The target is a bacterial CRM domain-containing protein.

Target sequence: MLTSKQRAVLRGMANSMDTIFQVGKGGISDTLVAQTDDALRARELIKLRVLENSGYTAREAAEQLAEQTGSDVVQVIGSRFVLYRRNPKKPVIDLK

Starting nanobody, numbered sequentially along the chain: EVQLVESGGGLVQPGGSLRLSCAASGFTLYILAMSWVRQAPGKGLEWIGRITYSGDELYNPSLKSLVTISRDNSKNTLYLQMNSLRAEDTATYYCARGSGRRLGRFSIWGQGTTVTVSS

Predicted complex (target, then binder):
Amino acid sequence: MLTSKQRAVLRGMANSMDTIFQVGKGGISDTLVAQTDDALRARELIKLRVLENSGYTAREAAEQLAEQTGSDVVQVIGSRFVLYRRNPKKPVIDLK
Amino acid sequence: EVQLVESGGGLVQPGGSLRLSCAASGFTLYILAMSWVRQAPGKGLEWIGRITYSGDELYNPSLKSLVTISRDNSKNTLYLQMNSLRAEDTATYYCARGSGRRLGRFSIWGQGTTVTVSS
């Protein structure tokens, strides 16, 4: 569980990040879940964009994808959202 | 059709061990985060833990030393190993799709299997 301080650090890091995937017409497919899980394992912190034609709000997509990957929603701004999941075997981000 | 079927429950003595199974059909179990949840008689839902696509495991801190989640991808089956069982572990145990931070929000879960810990 992330503390308020940890969330603030992650939001700061995310501000300059590019999106790596988009939620489009296909919505949240098994393929997108697997790609998202792999990216979280490699990077711990990732940003996605929700396209107009997806049928999702950014909040809805963020919450569903976080639930399916076991990650935390760090931030939702406009059509974009940020997910975080610690990789205890190969941590990338030092939050302590 | 998407289904989850739990099995392996029954009567067990205090201090005993039990392994529960959750057979999935209609979807590939290991692609998504999967959770175990339990409900003691007259109580609310209690999250036990979850396993992710990449195999990362997270447990309820109060149960962490007593339980282990695993899966067999070739059998599309999730497992819960429980050790050192106590009377308070008497409950119906469910598996569910999702990581379980919002217990009432699981879209798919099984009918449950009942574990009774009694001498």

Every structure and outcome here is a computed prediction about the interface, and none has been measured in a laboratory.

Q: How does the starting binder fare with phenylalanine in place of Ile31 and threonine in place of Ser54?

A: This mutant is predicted to bind much more weakly, so the starting design remains the current lead. Ile31 in CDR1 rests against target Asp30, while Ser54 in CDR2 hydrogen-bonds to target Asp37 and Arg85. Both replacements are bulkier and might crowd those sites, but the mutant cannot be placed reliably enough to tell.

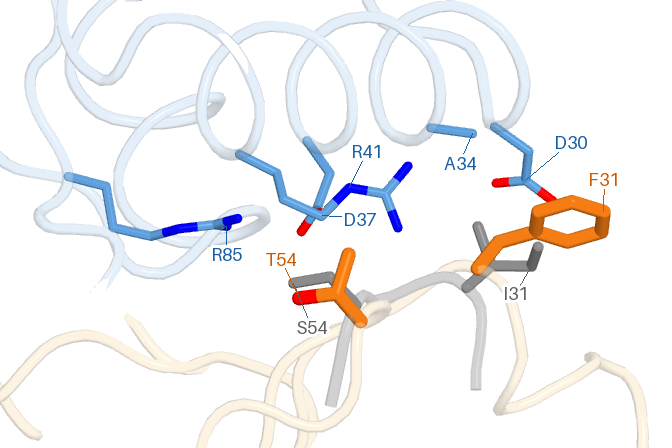
Phenylalanine in place of Ile31 and threonine in place of Ser54, overlaid on the earlier pose near target Asp30, Asp37 and Arg85, with old side chains gray, new ones orange and target residues blue. Throughout, dashed lines are the polar contacts of just the one model drawn; the text goes by what most predictions agree on, which may be fewer bonds.

Q: What about leucine in place of Ala33 and alanine in place of Thr52?

A: Predicted binding is far weaker, and the mutant's position is uncertain. In the current lead, Ala33 bonds backbone to backbone with target Gln68, and Thr52 only grazes target Asp37, Thr69 and Arg85. Those contacts do not reveal which substitution does the harm.

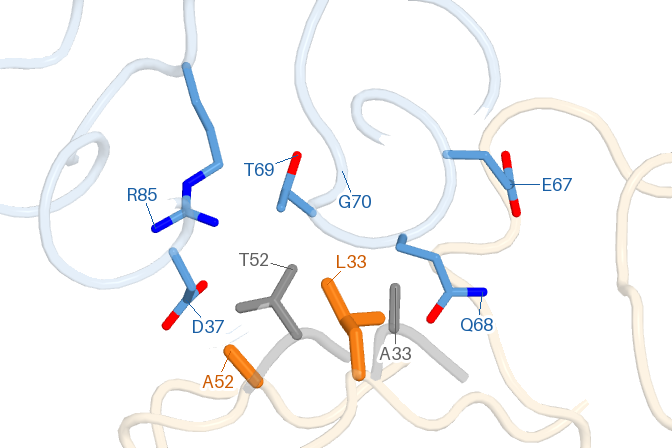
Leucine in place of Ala33 and alanine in place of Thr52, near target Asp37, Gln68 and Thr69.

Q: Suppose the binder has leucine in place of both Thr52 and Tyr53?

A: It is predicted to bind more weakly, with no dependable placement. Tyr53 lies against target Ala34 and Asp37, and purely hydrocarbon side chains may be a poor match for that partly acidic patch.

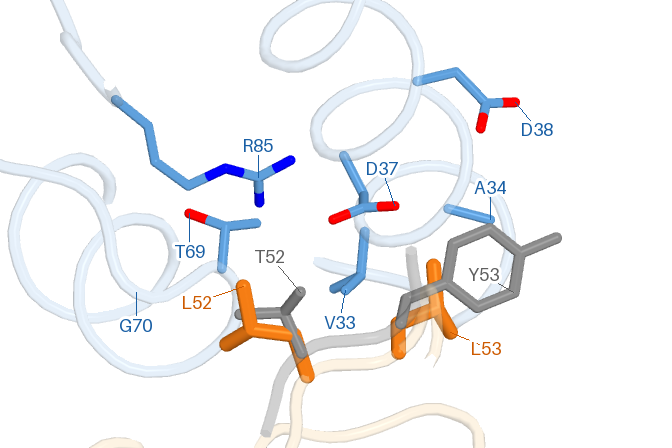
Leucine in place of Thr52 and Tyr53, near target Ala34, Asp37 and Asp38.

Q: What follows from aspartate in place of Thr52 and asparagine in place of Arg101?

A: The mutant is expected to bind much more weakly, and its contacts are unresolved. Aspartate may be repelled by target Asp37, which Thr52 brushes. However, the binder also loses Arg101 in CDR3, which lightly touches target Glu67, Ser71 and Asp72, so the cause is unclear.

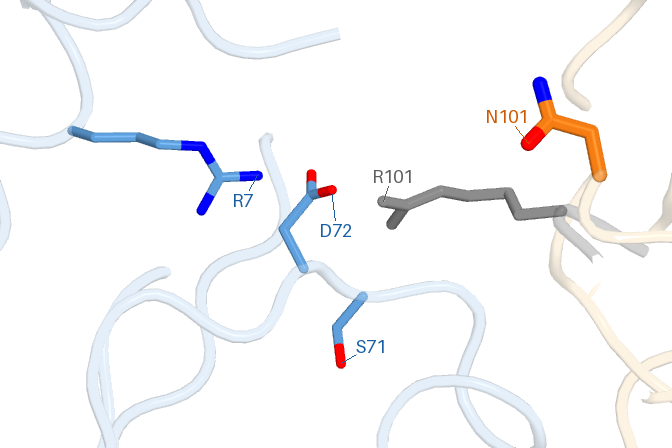
Asparagine in place of Arg101, overlaid on the earlier pose near target Arg7, Ser71 and Asp72.

Q: How does the binder respond to glutamate in place of Arg50, arginine in place of Thr52 and leucine in place of Arg102?

A: Predicted binding weakens sharply, leaving no trustworthy arrangement. Arg50 hydrogen-bonds to the backbone of target Gly70, and Arg102 forms a salt bridge with target Glu63. Their replacements cannot offer the same chemistry, which may contribute, as may the added bulk at position 52.

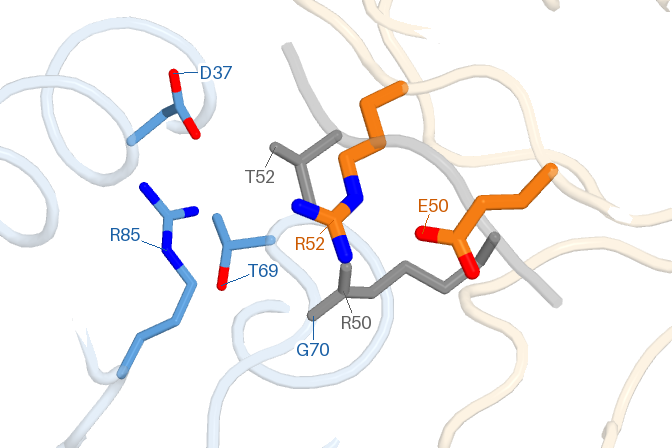
Arginine in place of Thr52 and glutamate in place of Arg50, near target Asp37, Gly70 and Arg85.

Q: What about serine in place of Leu32, leucine in place of Ala33 and arginine in place of Tyr53?

A: This mutant is predicted to bind more tightly and becomes the current lead. Where Leu32 leaned on target Val33 and Gln68, Ser32 hydrogen-bonds to Gln68. Binder Leu33 keeps the backbone bond to Gln68 and adds packing against it and target Thr69. Arg53 still touches target Ala34, now bonds to its backbone, and forms salt bridges with Asp37 and Asp38, despite the target's positive Arg41 nearby.

Elsewhere, binder Thr28 gains hydrogen bonds to target Asp30 and binder Arg97 meets Gln68, while Ser54 loses its bonds to Asp37 and Arg85. Charge pairing plausibly helps, but no single substitution can claim the gain. Leu33 also appeared in a losing mutant, so its companions seem to matter.

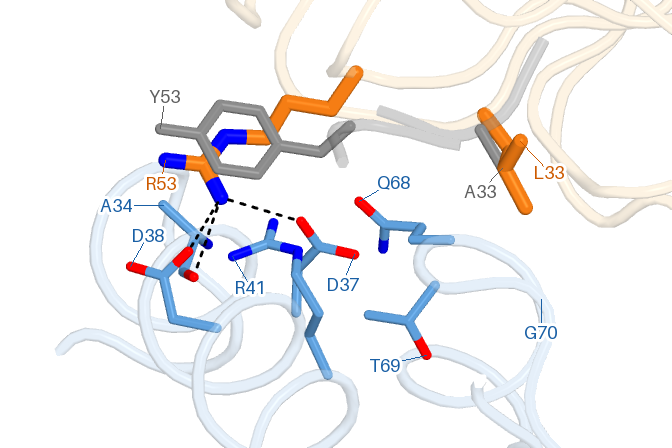
Arginine in place of Tyr53 and leucine in place of Ala33, near target Asp37, Asp38, Arg41 and Gln68.

Q: What happens with glycine in place of Arg53, serine in place of Arg102 and lysine in place of Arg105?

A: Binding is predicted to be far weaker, and no reliable complex emerges. Glycine has no side chain to reach target Asp37 and Asp38, a likely cost. Arg102 hardly touches target Met1, but Arg105 pairs with target Glu63, and lysine may not reproduce that geometry.

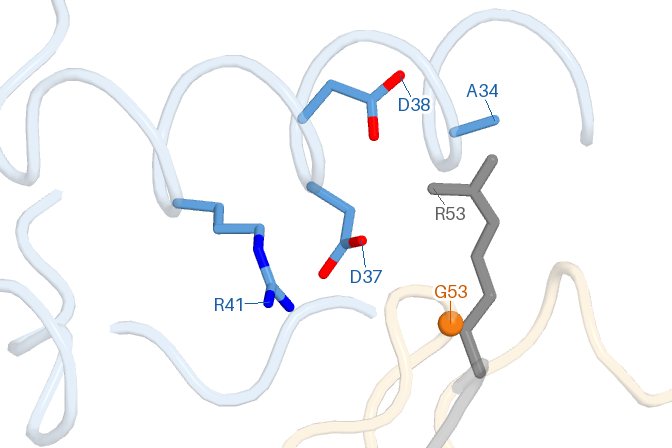
Glycine in place of Arg53, near target Ala34, Asp37 and Asp38.

Q: Suppose CDR1 carries lysine in place of Phe27, valine in place of Thr28 and leucine in place of Ser32?

A: The mutant is predicted to bind more weakly. Phe27 skimmed target Asp30, whereas Lys27 finds no lasting partner. Val28 touches Asp30 without threonine's hydrogen bonds, and Leu32 trades the bond to target Gln68 for packing against Val33 and Ala34. Binder Ile31 loses its packing, and Leu33 its backbone bond. New links from binder Arg97 to target Asp30 and from binder Ser99 to target Glu67 apparently fail to compensate.

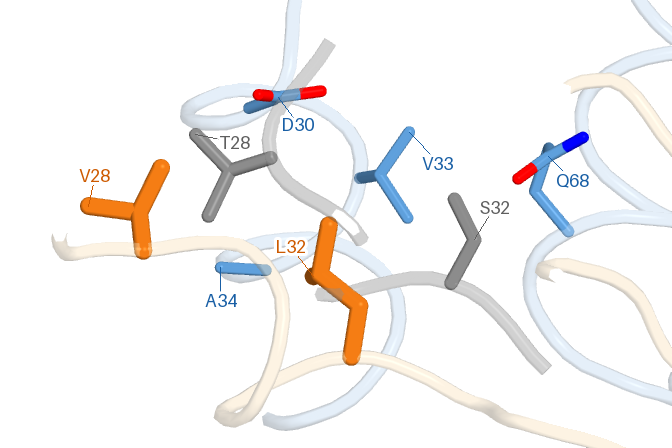
Leucine in place of Ser32 and valine in place of Thr28, near target Asp30, Val33 and Gln68.

Q: What does threonine in place of Arg101 do alone?

A: It gives tighter predicted binding, and this mutant becomes the current lead. Arg101 had a hydrogen bond to the backbone of target Gly70 and a salt bridge with Asp72, while Thr101 merely brushes target Glu67. The gain belongs to this substitution, although the contacts do not explain it.

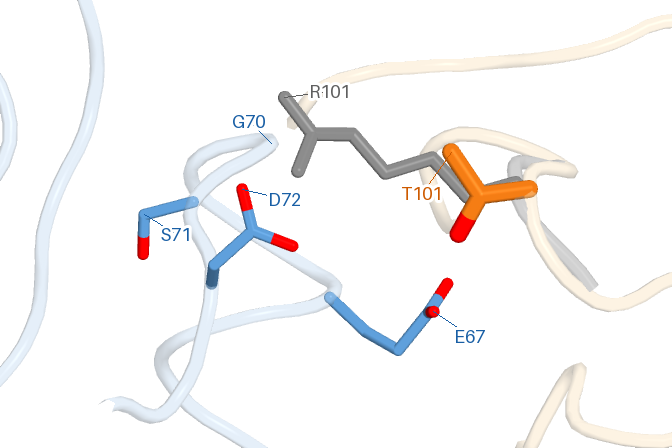
Threonine in place of Arg101, near target Glu67, Gly70 and Asp72.

Q: And serine in place of Tyr30?

A: The binder is predicted to bind much more weakly and cannot be positioned with confidence. Tyr30 has no persistent target contact, so the interface offers no explanation. Its ring might support the shape of CDR1.

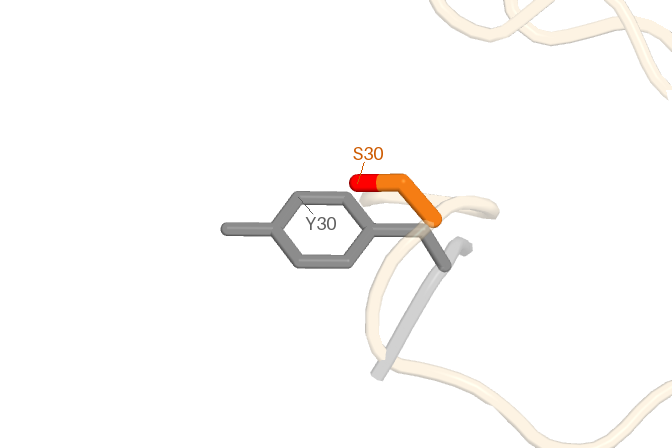
Serine in place of Tyr30, with no target residue close enough to draw.

Q: How does a mutant fare with histidine in place of Ser32 and arginine in place of Ser99?

A: Its predicted binding is far weaker, and its placement doubtful. Ser32 hydrogen-bonds to target Gln68, and the backbone of Ser99 to target Glu67. Either site may lack room for the larger newcomer.

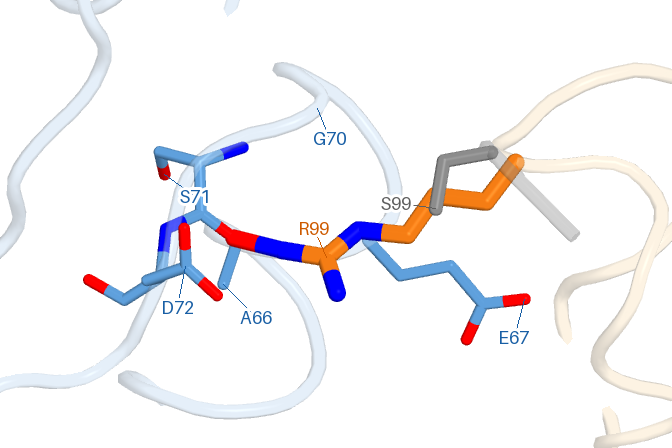
Arginine in place of Ser99, near target Ala66, Glu67 and Asp72.

Q: What comes of tyrosine in place of Asp56?

A: The mutant is expected to bind much more weakly, with no clear docking position. Asp56 in CDR2 has no steady partner in the current lead, so its contacts leave this unexplained. Losing a negative charge near target Lys89 is one possible reason.

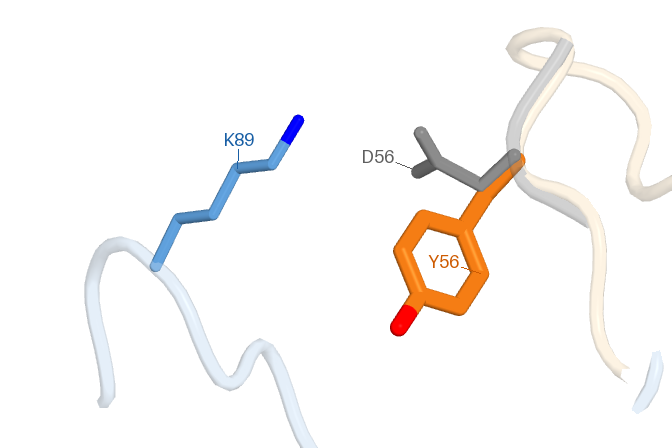
Tyrosine in place of Asp56, overlaid on the earlier pose near target Lys89.

Q: What about tyrosine in place of Leu33 and asparagine in place of Arg97?

A: Predicted binding falls steeply, and the new contacts are uncertain. Both original residues press against target Gln68, with Leu33 also reaching Thr69. Tyrosine could be too large for that fit, or asparagine too short.

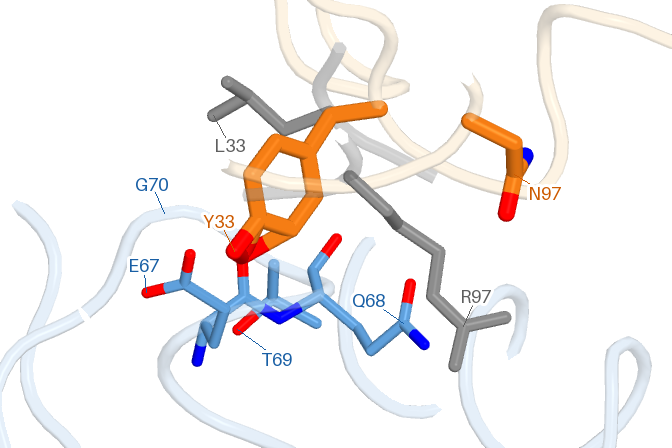
Tyrosine in place of Leu33 and asparagine in place of Arg97, near target Gln68 and Thr69.

Q: Suppose the binder has valine in place of Thr28 and glutamine in place of Arg53?

A: It is predicted to bind far more weakly and lacks a convincing pose. Valine has no hydroxyl to offer target Asp30, and neutral glutamine cannot form salt bridges with target Asp37 and Asp38. Either loss could matter.

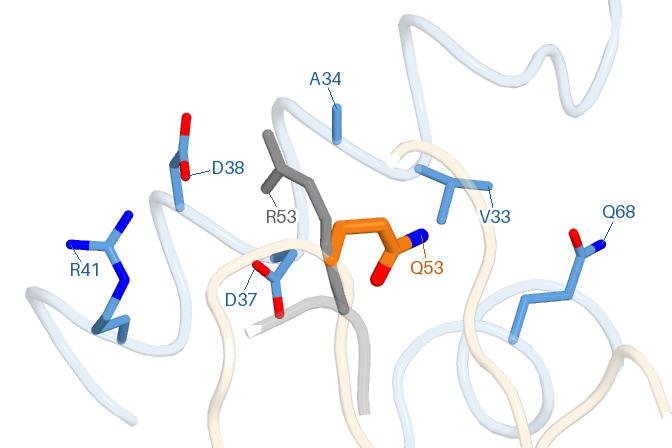
Glutamine in place of Arg53, near target Ala34, Asp37 and Asp38.

Q: What happens with tryptophan in place of Arg53 and serine in place of Arg97?

A: Much weaker binding is predicted, with the complex left unsettled. Tryptophan offers bulk but no charge to target Asp37 and Asp38, while serine probably cannot reach target Gln68 as Arg97 does. Every mutant that removes Arg53 has fared badly, though each carries other substitutions.

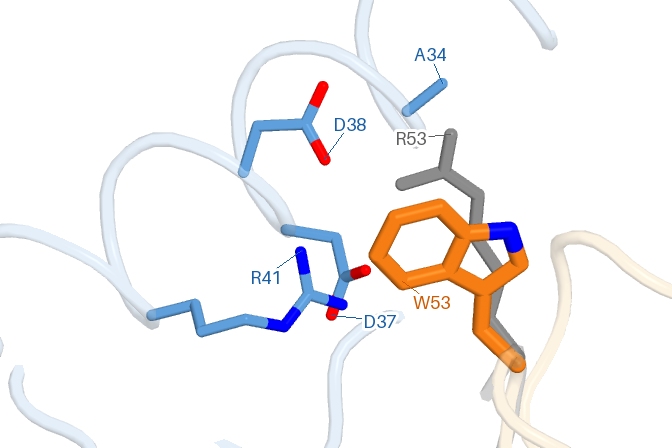
Tryptophan in place of Arg53, overlaid on the earlier pose near target Asp37, Asp38 and Arg41.

Q: How does the binder respond to asparagine in place of Ser32 and aspartate in place of Leu58?

A: It is predicted to bind more tightly, and both substitutions pass into the current lead. Asn32, also compact and polar, preserves serine's hydrogen bonding and packing with target Gln68. Position 58 makes no sustained contact before or after. In CDR3, Arg105 gains a salt bridge with target Glu60, and Phe106 settles against Glu60 and Glu63. These indirect gains may explain the result, but cannot be assigned to either substitution.

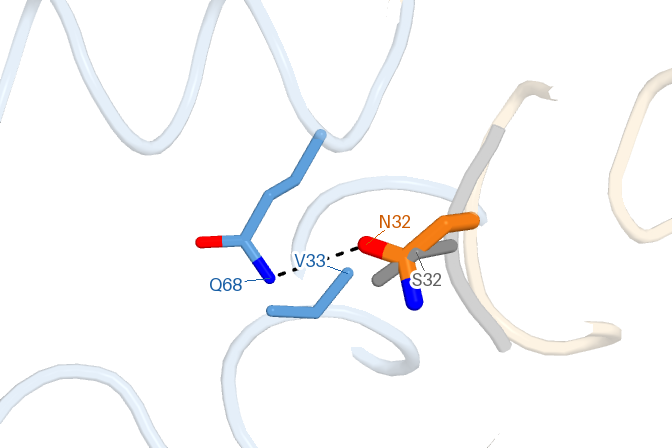
Asparagine in place of Ser32, near target Val33 and Gln68.

Q: What follows from leucine in place of Asp58 and alanine in place of Phe106?

A: This mutant is predicted to bind more tightly and takes over as the current lead. The restored Leu58, like aspartate, has no steady target partner. Ala106 keeps phenylalanine's contact with target Glu63 and Gln64 but no longer reaches Glu60, and binder Asp56 loses a salt bridge to target Lys89 seen in the preceding design. These losses do not account for the improvement.

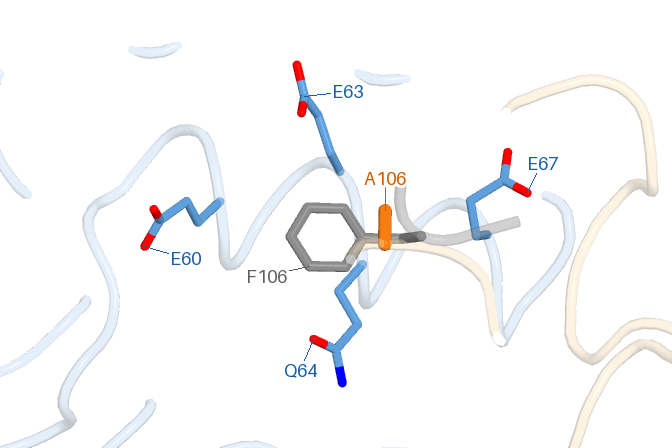
Alanine in place of Phe106, near target Glu60, Glu63 and Gln64.

That mutant is the best design overall and is predicted to bind far more tightly than the starting nanobody. It carries Asn32, Leu33, Arg53, Thr101 and Ala106.

Final sequence: EVQLVESGGGLVQPGGSLRLSCAASGFTLYINLMSWVRQAPGKGLEWIGRITRSGDELYNPSLKSLVTISRDNSKNTLYLQMNSLRAEDTATYYCARGSGTRLGRASIWGQGTTVTVSS

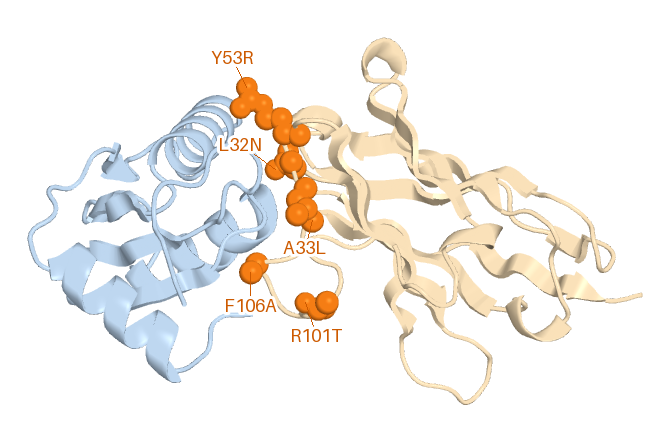
The final complex, with the target pale blue, the binder pale orange and side chains that differ from the start as orange spheres.

The predictions favor a binder that meets this target's acidic helices with hydrogen bonds and well-placed positive charge. In CDR1, that means a hydroxyl at position 28 for target Asp30, and a hydrophobic Ile31 against target Asp30, Val33 and Ala34. Target Gln68 is held by a compact polar residue at binder position 32, the backbone of Leu33 and the packing of Arg97. In CDR2, arginine is favored at position 53, facing target Asp37 and Asp38. In CDR3, Ser99 and Ser107 hydrogen-bond to target Glu67 while Arg102 rests against it, and alanine suffices at position 106 beside target Glu63 and Gln64.

The predictions disfavor mutants that strip the charge from binder position 53, make positions 28 and 32 hydrophobic, shorten Arg97 or replace Thr52, although all of that evidence comes from combined substitutions. Single substitutions warn against judging by contacts alone: Tyr30 and Asp56 appear worth keeping despite little direct contact, while threonine is preferred at position 101 even at the cost of a salt bridge.